Client: The target is a YjgF-like protein from leotiomyceta: MSGKKVPVLTQDAPVPMPILSQGIVYKGVVYVSGSLGIIPSTGKFVDGTVADRTDQIFRSISAILKTAGSSLNSLIKVNIFLTNMSEFSTMNEAYAKNMPSGVMPVRTCVAVKGLPFGSDVEIECMAALE

The starting antibody Fv is: VH: QVQLQESGPGLVAPSQSLSITCTVSGFSLITWPVNWVRQPPGKGLEWLGMIWEGGITYYNSALKSRLSISKDNSKSQVFLKMNSLHTDDTARYYCARQGLYSMDYWGQGTTLTVSS VL: DIVLTQSPASLSASVGETVTITCRASGNIEKALAWYQQKQGKSPQLLVYYASNLEDGVPSRFSGSGSGTQYSLKINSLQPEDFGSYYCQHSYYLPLTFGGGTKLEIK

In silico complex, binder last:
């Protein structure tokens, strides 16, 4: 079965770096690039804690999903990358607030040595089209 | 404190090769891309290429056949090599850190003169 | 490739005047545009990123604006130290490109 990948672009999420797309729709699934806690209107990282950056990440993911014809309610898989696992609990507070009330997505959270531009959290995901 | 510093040969004969080293401090090459930019005397800025985290490189298409960018993360160094030099390659060469939407820190630059 | 067309190419103005430099992109660059100042004999210095964010330490008389394909840098109440060249640059597509530059001379 041949399929054509379709890029997703919205002004309500951070402008993507030139070597990636915000999202790709392929065969009924939306693949969302690893998102950083950047405010779309200013291009700056959200001040504060990893929780504040996580909230912004989910606002950005939600915008990308909505543009593609999906939503946070249709999340399938969420991958979370932290530079410090001591921040897991704080990140998880924001994560939980952004999750749907229904079926939860599958999840992985790991620590990494570093993230782009010195970020402390990055989240990628996949969601079903609605 | 973020710093970048270029070092190069200064004077090179035509047809030879250029090698310039950018030594960085105050940030990690693992998580920050670095650009190379040149400026011929009295002229504007010309982007030469960049190296992203993970080592992926991109180049100015007009110069791609002559350019090579590499890095050594452990030494905090980025390398620019250019082959088959011509007098038109005379310029000041800069390395600059790539931020989210800008080149936020620049080295002082190093001058290359290509002359017989 | 995105071509950035700066205008004017050169500009003379008196201390205290307000000047505007424009940068037109050949395609939408979604505010991924920066402005640099280069004083004679020095490295470029970032002034504005993401079209309108003023870099720390840059005087408030500088401001950037624009979206889509049209961008501008405004300098209010021009000072003698503002002499130099100004470049726009985008980071939306590869290759990254600079505008041709604007040389600002103080009368």
């Amino acid at each position: 079965m041949s399929g054509k990948k379709v890029p997703v672009l919205t002004q309500d999420a951070p402008v993507p770096m030139p070597i990636l797309s915000q999202g790709i729709v392929y065969k009924g699934v939306v693949y969302v690039s690893g998102s950083l806690g950047i405010i779309p209107s200013t291009g700056k990282f959200v001040d504060g804690t990893v929780a504040d950056r996580t909230d912004q990440i989910f606002r950005s993911i939600s915008a990308i999903l909505k543009t593609a014809g999906s939503s946070l309610n249709s999340l399938i898989k969420v991958n979370i990358f932290l530079t410090n696992m001591s921040e897991f609990s704080t990140m998880n507070e924001a994560y939980a607030k952004n999750m749907p009330s229904g079926v939860m997505p599958v999840r992985t959270c790991v620590a990494v040595k570093g993230l782009p531009f010195g970020s402390d959290v990055e989240i990628e995901c996949m969601a079903a089209l609605e | 404190q973020v710093q970048l510093q270029e070092s190069g040969p200064g004077l090179v004969a035509p047809s030879q090769s250029l090698s310039i080293t950018c030594t960085v401090s105050g940030f990690s090459l693992i998580t920050w891309p670095v650009n190379w930019v040149r400026q011929p005397p009295g002229k504007g800025l010309e982007w030469l290429g960049m190296i992203w985290e993970g080592g992926i490189t991109y180049y100015n298409s007009a110069l791609k056949s002559r350019l090579s960018i590499s890095k050594d993360n452990s030494k905090s160094q980025v390398f620019l090599k250019m082959n088959s030099l011509h007098t038109d390659d005379t310029a000041r060469y800069y390395c600059a850190r790539q931020g989210l939407y800008s080149m936020d820190y620049w080295g002082q630059g190093t001058t290359l003169t290509v002359s017989s | 490739d995105i071509v950035l067309t700066q205008s004017p190419a050169s500009l003379s103005a008196s201390v205290g005047e307000t000047v505007t430099i424009t940068c037109r992109a050949s395609g939408n660059i979604e505010k991924a545009l920066a402005w640099y100042q280069q004083k004679q004999g020095k490295s470029p210095q970032l002034l504005v990123y993401y079209a309108s964010n003023l870099e720390d330490g840059v005087p408030s008389r500088f401001s950037g604006s624009g979206s889509g394909t049209q961008y501008s840098l405004k300098i209010n109440s021009l000072q003698p130290e503002d002499f130099g060249s100004y470049y726009c640059q985008h980071s939306y597509y590869l290759p990254l490109t600079f505008g041709g530059g604007t040389k600002l001379e103080i009368k």

Consultant: All structures and binding effects discussed here are computed predictions rather than measurements.

Client: Numbering each chain sequentially, what does the first step, VL Y92I, do?

Consultant: Predicted binding is about the same, so the starting design remains the baseline. The tyrosine rests against target V15, while isoleucine only grazes V15 and P18, suggesting that this ring contributes little.

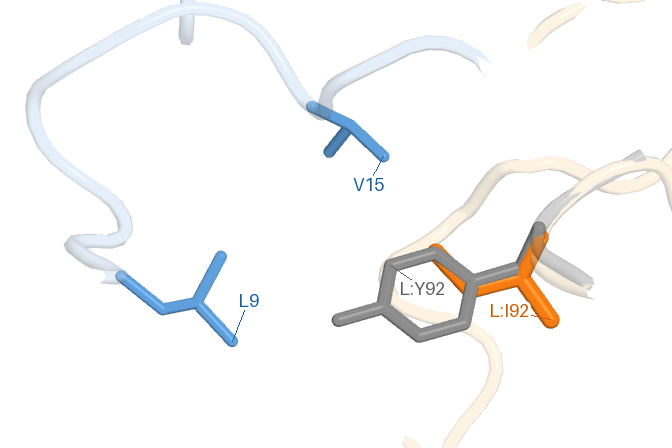
VL Y92I is shown near target L9 and V15, with the old side chain gray, the new one orange and target residues blue. Throughout, dashed lines are the polar contacts of just the one model drawn; the description keeps to bonds found in a majority of the models.

Client: What about VH Y58S with VL Y50D?

Consultant: The pair is disfavored by the calculation and is dropped. Serine gives up the contact of VH Y58 with target I19. VL Y50 lies against target V15, S41, T42 and G43 and hydrogen-bonds to the P40 backbone, whereas aspartate merely brushes P40 and S41. Losing either ring could be responsible.

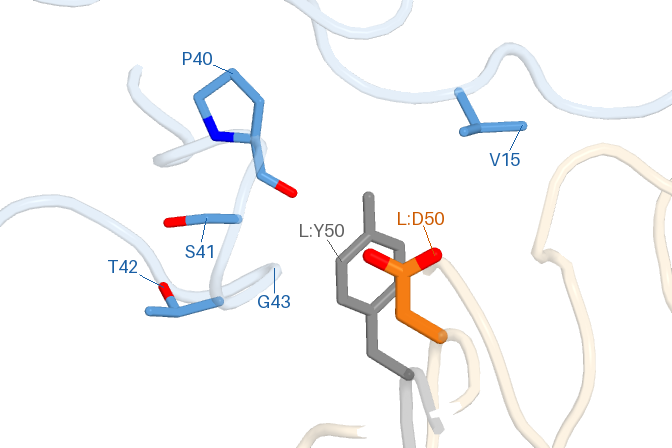
VL Y50D is shown with target V15, P40, S41, T42 and G43.

Client: And VH W52Y/G99V?

Consultant: Predicted binding is weaker, so the baseline stands. VH W52 covers target M17, P18 and I19, and the smaller tyrosine loses P18. Valine at VH 99, like glycine, hardly reaches target F117, while VH L100 loses target F45 and F117. Reduced hydrophobic coverage is plausible, but neither substitution is isolated.

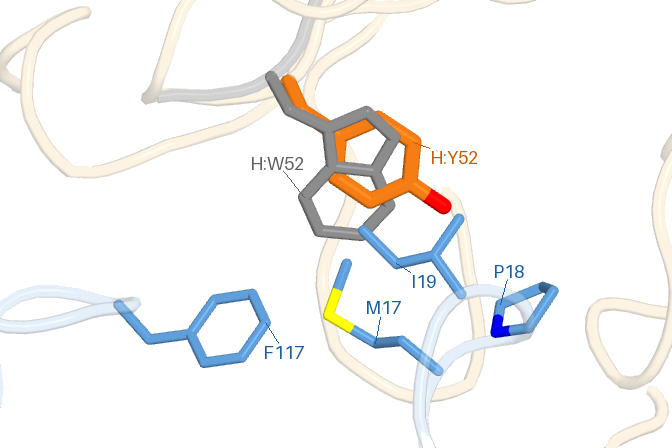
VH W52Y appears beside target M17, P18, I19 and F117.

Client: How does VH T31R with VL N53D fare?

Consultant: It brings a large predicted loss and is discarded. In the baseline, VH T31 touches target G114 and L115 and shares a backbone hydrogen bond with F117. VL N53 hydrogen-bonds to the target T42 backbone and touches K44. The variant cannot be placed reliably on the target, so there are no new contacts to explain the loss.

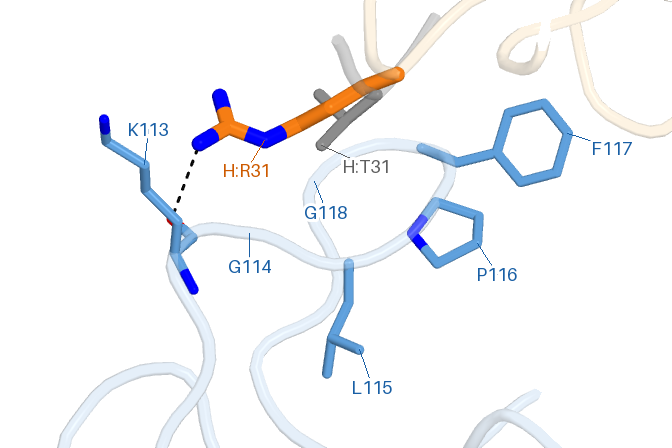
VH T31R is shown with target K113 through G118.

Client: What does VH G99F do?

Consultant: It is expected to be a stronger binder and becomes the baseline. Where glycine scarcely meets target F117, this CDR-H3 phenylalanine lies against both F45 and F117. Joining those aromatic rings probably buries enough nonpolar surface to outweigh contacts lost elsewhere, including that of VH L100 with target F45.

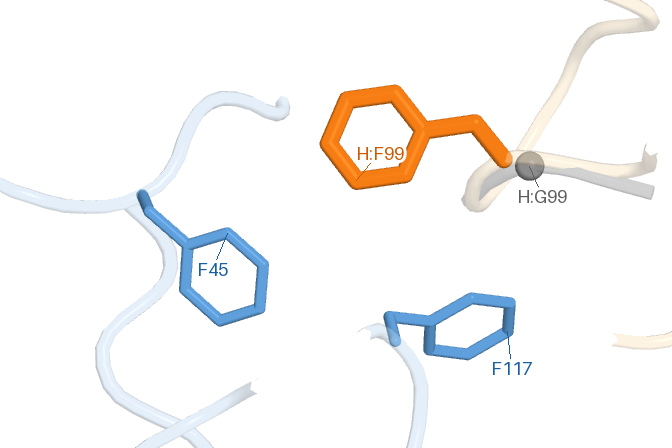
VH G99F appears with target F45 and F117.

Client: From there, what about VH F99W/Y101R?

Consultant: Predicted binding is far weaker, and both residues stay as they were. VH F99 engages target F45 and F117, while VH Y101 touches target V15 and M17 and hydrogen-bonds to the V15 backbone. No dependable bound structure emerges for the variant. Extra bulk or a charge beside nonpolar residues might be responsible, but that is conjecture.

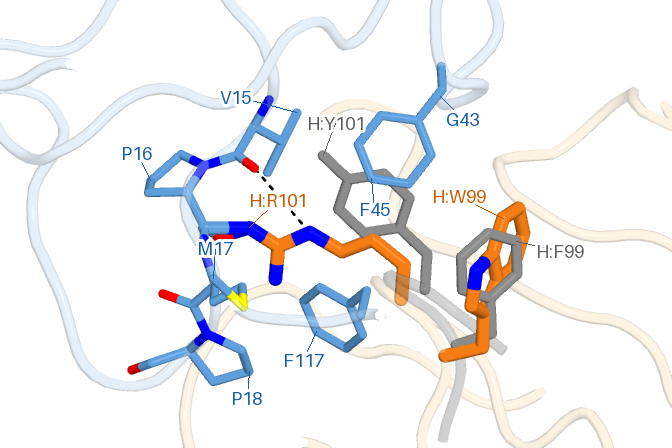
VH F99W/Y101R is shown with target V15 through P18, G43, F45 and F117.

Client: And VL E30R?

Consultant: The calculation favors it, so it joins the baseline. Glutamate in this CDR-L1 position touches target V15, and arginine reaches L9 as well. Both partners are nonpolar and no salt bridge appears, so the longer side chain may be what helps.

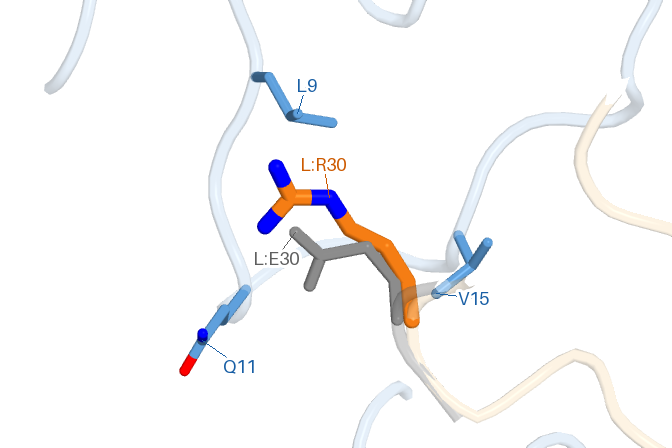
VL E30R appears near target L9, Q11 and V15.

Client: What happens with VH Y58F?

Consultant: Predicted binding is essentially unchanged, and tyrosine stays. Either ring sits against target I19, so the hydroxyl seems dispensable. An added contact between VH W52 and target F117 brings no evident benefit.

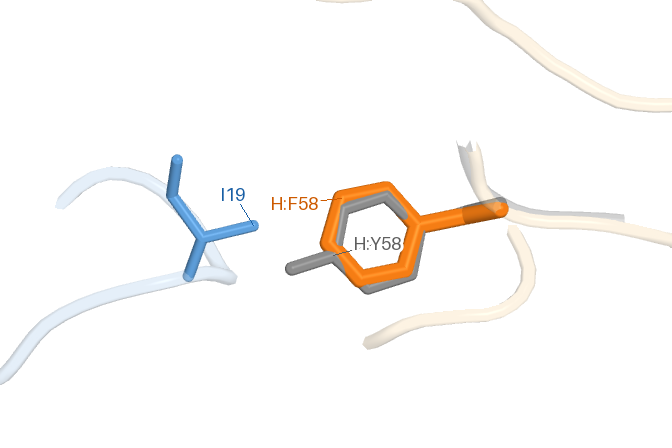
VH Y58F is shown beside target I19.

Client: How about VH T31S with VL N53T?

Consultant: This step is neutral in the calculation and is not carried forward. Serine keeps the backbone hydrogen bond with target F117 and trades packing against G114 and L115 for a hydrogen bond to the L115 backbone. VL T53 reproduces the asparagine's contacts with target T42 and K44. Small polar residues appear to suit both sites.

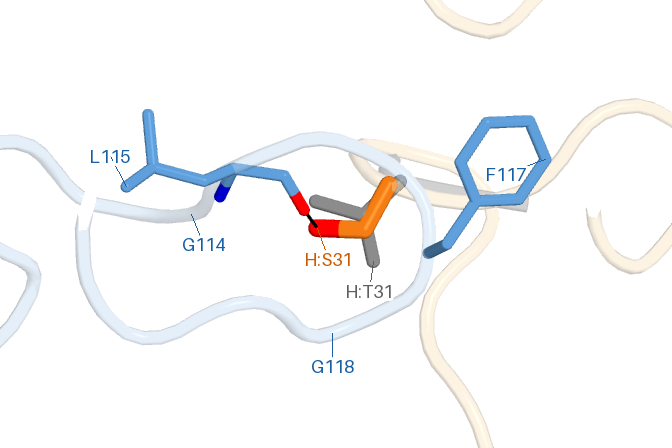
VH T31S appears with target G114, L115, F117 and G118.

Client: And VH W32I with VL S91W?

Consultant: That design is expected to be a weaker binder and is set aside. Isoleucine retains the contact of VH W32 with target F117. VL S91 only skims target P18, whereas tryptophan engages M17, P18 and F117. However, VH W52 loses target P18 and VL R30 loses target V15. The new ring may compete with its neighbors, though removing the aromatic at VH 32 could also matter.

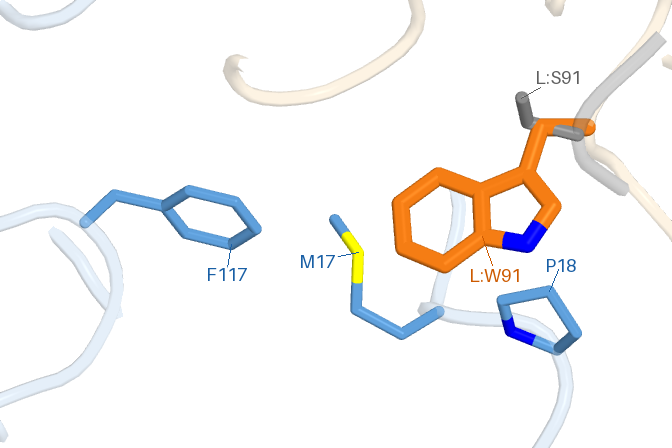
VL S91W is shown with target M17, P18 and F117.

Client: What does VH P33M do?

Consultant: The predicted loss is large, so proline stays. It rests against target F117, and methionine keeps that contact and adds M17. Across the interface, though, VL Y50 and N53 lose their hydrogen bonds to the target P40 and T42 backbones. Proline's rigidity may hold CDR-H1 in a shape that seats the whole Fv.

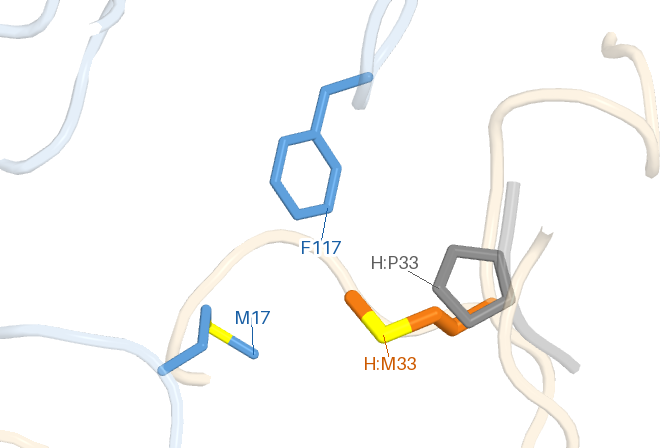
VH P33M appears beside target M17 and F117.

Client: What about VL S91G?

Consultant: Predicted binding is weaker, and serine is retained. Both residues make only glancing contact with target P18, so local contacts do not explain it. Elsewhere, VL D56 gains a salt bridge with target K44, but VL Y50 loses target T42, G43 and its hydrogen bond to P40, suggesting an indirect effect.

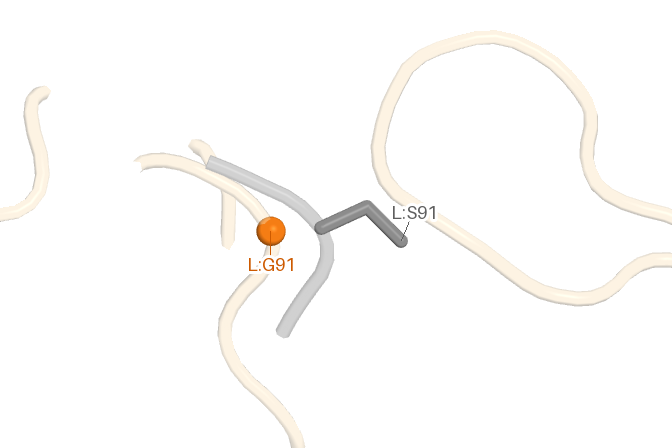
VL S91G is shown with no target residue near enough to draw.

Client: And VH E53M?

Consultant: It is disfavored by the calculation, leaving the baseline as it is. Glutamate in CDR-H2 hardly meets target P116, while methionine settles against P116 and F117. Yet VL Y50 again loses target G43 and its hydrogen bond to P40, which may cost more than the new packing provides.

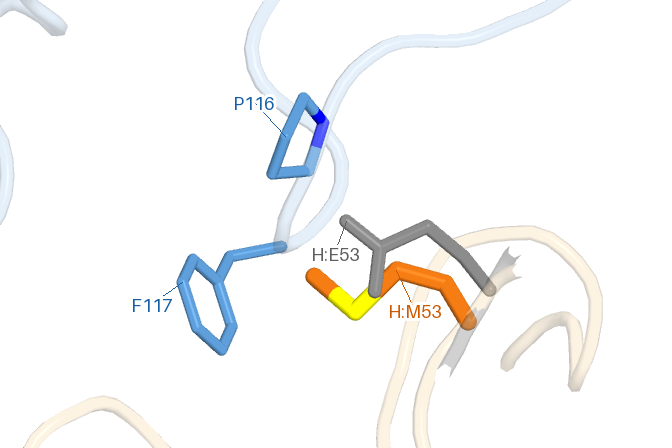
VH E53M appears with target P116 and F117.

Client: How does VH T31S/W32F fare?

Consultant: It gives a predicted gain and becomes the baseline. Serine again swaps threonine's packing for a hydrogen bond to the target L115 backbone, keeping the one to F117. Phenylalanine preserves tryptophan's contact with target F117 and adds G118, and VH L100 regains target F45. Since VH T31S is neutral alongside VL N53T, the smaller ring may matter, but no step tests either substitution alone.

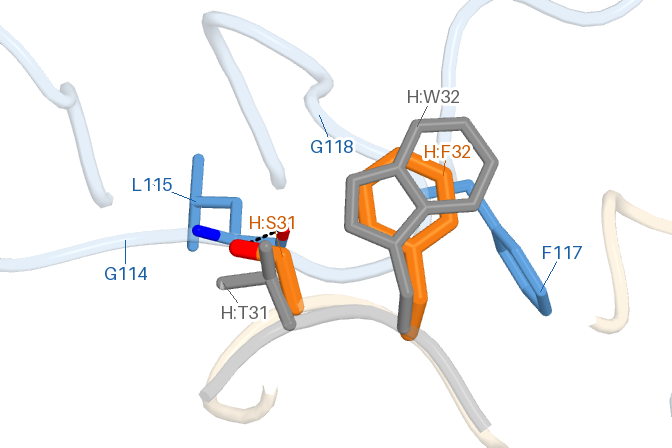
VH T31S/W32F is shown with target G114, L115, F117 and G118.

Client: Which design is best overall?

Consultant: The one carrying VH T31S/W32F/G99F and VL E30R. Its predicted binding is far stronger than the starting design's, and its interface is modelled with confidence. Its sequence is: VH: QVQLQESGPGLVAPSQSLSITCTVSGFSLISFPVNWVRQPPGKGLEWLGMIWEGGITYYNSALKSRLSISKDNSKSQVFLKMNSLHTDDTARYYCARQFLYSMDYWGQGTTLTVSS VL: DIVLTQSPASLSASVGETVTITCRASGNIRKALAWYQQKQGKSPQLLVYYASNLEDGVPSRFSGSGSGTQYSLKINSLQPEDFGSYYCQHSYYLPLTFGGGTKLEIK

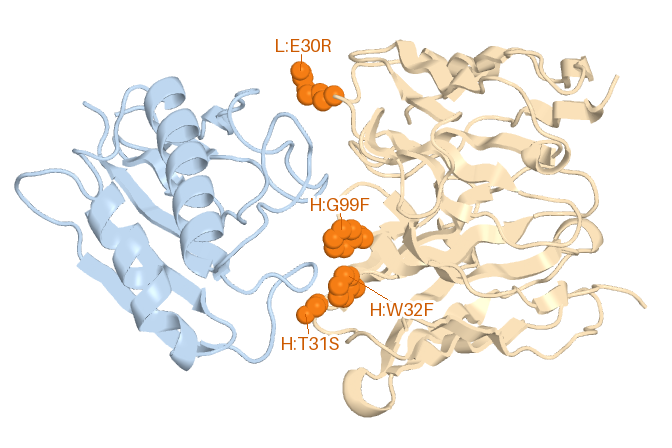
The whole final complex is shown with the target pale blue, the binder pale orange and side chains that differ from the start as orange spheres.

Client: What does this target want from a binder?

Consultant: The predictions favor hydrophobic coverage of its loops, anchored by hydrogen bonds to their backbone. Around target F117 and F45, that means phenylalanine at VH 32 and 99, proline at VH 33 and leucine at VH 100, with a small polar residue at VH 31. Along target V15 to I19, they favor aromatics at VH 52, 58 and 101, and arginine over glutamate at VL 30. Target P40 to K44 is best served by VL Y50 and a small, neutral hydrogen-bonding residue at VL 53.

They disfavor methionine at VH 33 or 53 and glycine at VL 91. Tryptophan at VL 91 or VH 99 and charges at VH 31, VH 101, VL 50 or VL 53 also warrant caution, though that evidence comes only from paired substitutions. Extra local contact is not enough: every variant modelled as losing the hydrogen bond from VL 50 to target P40 has weaker predicted binding.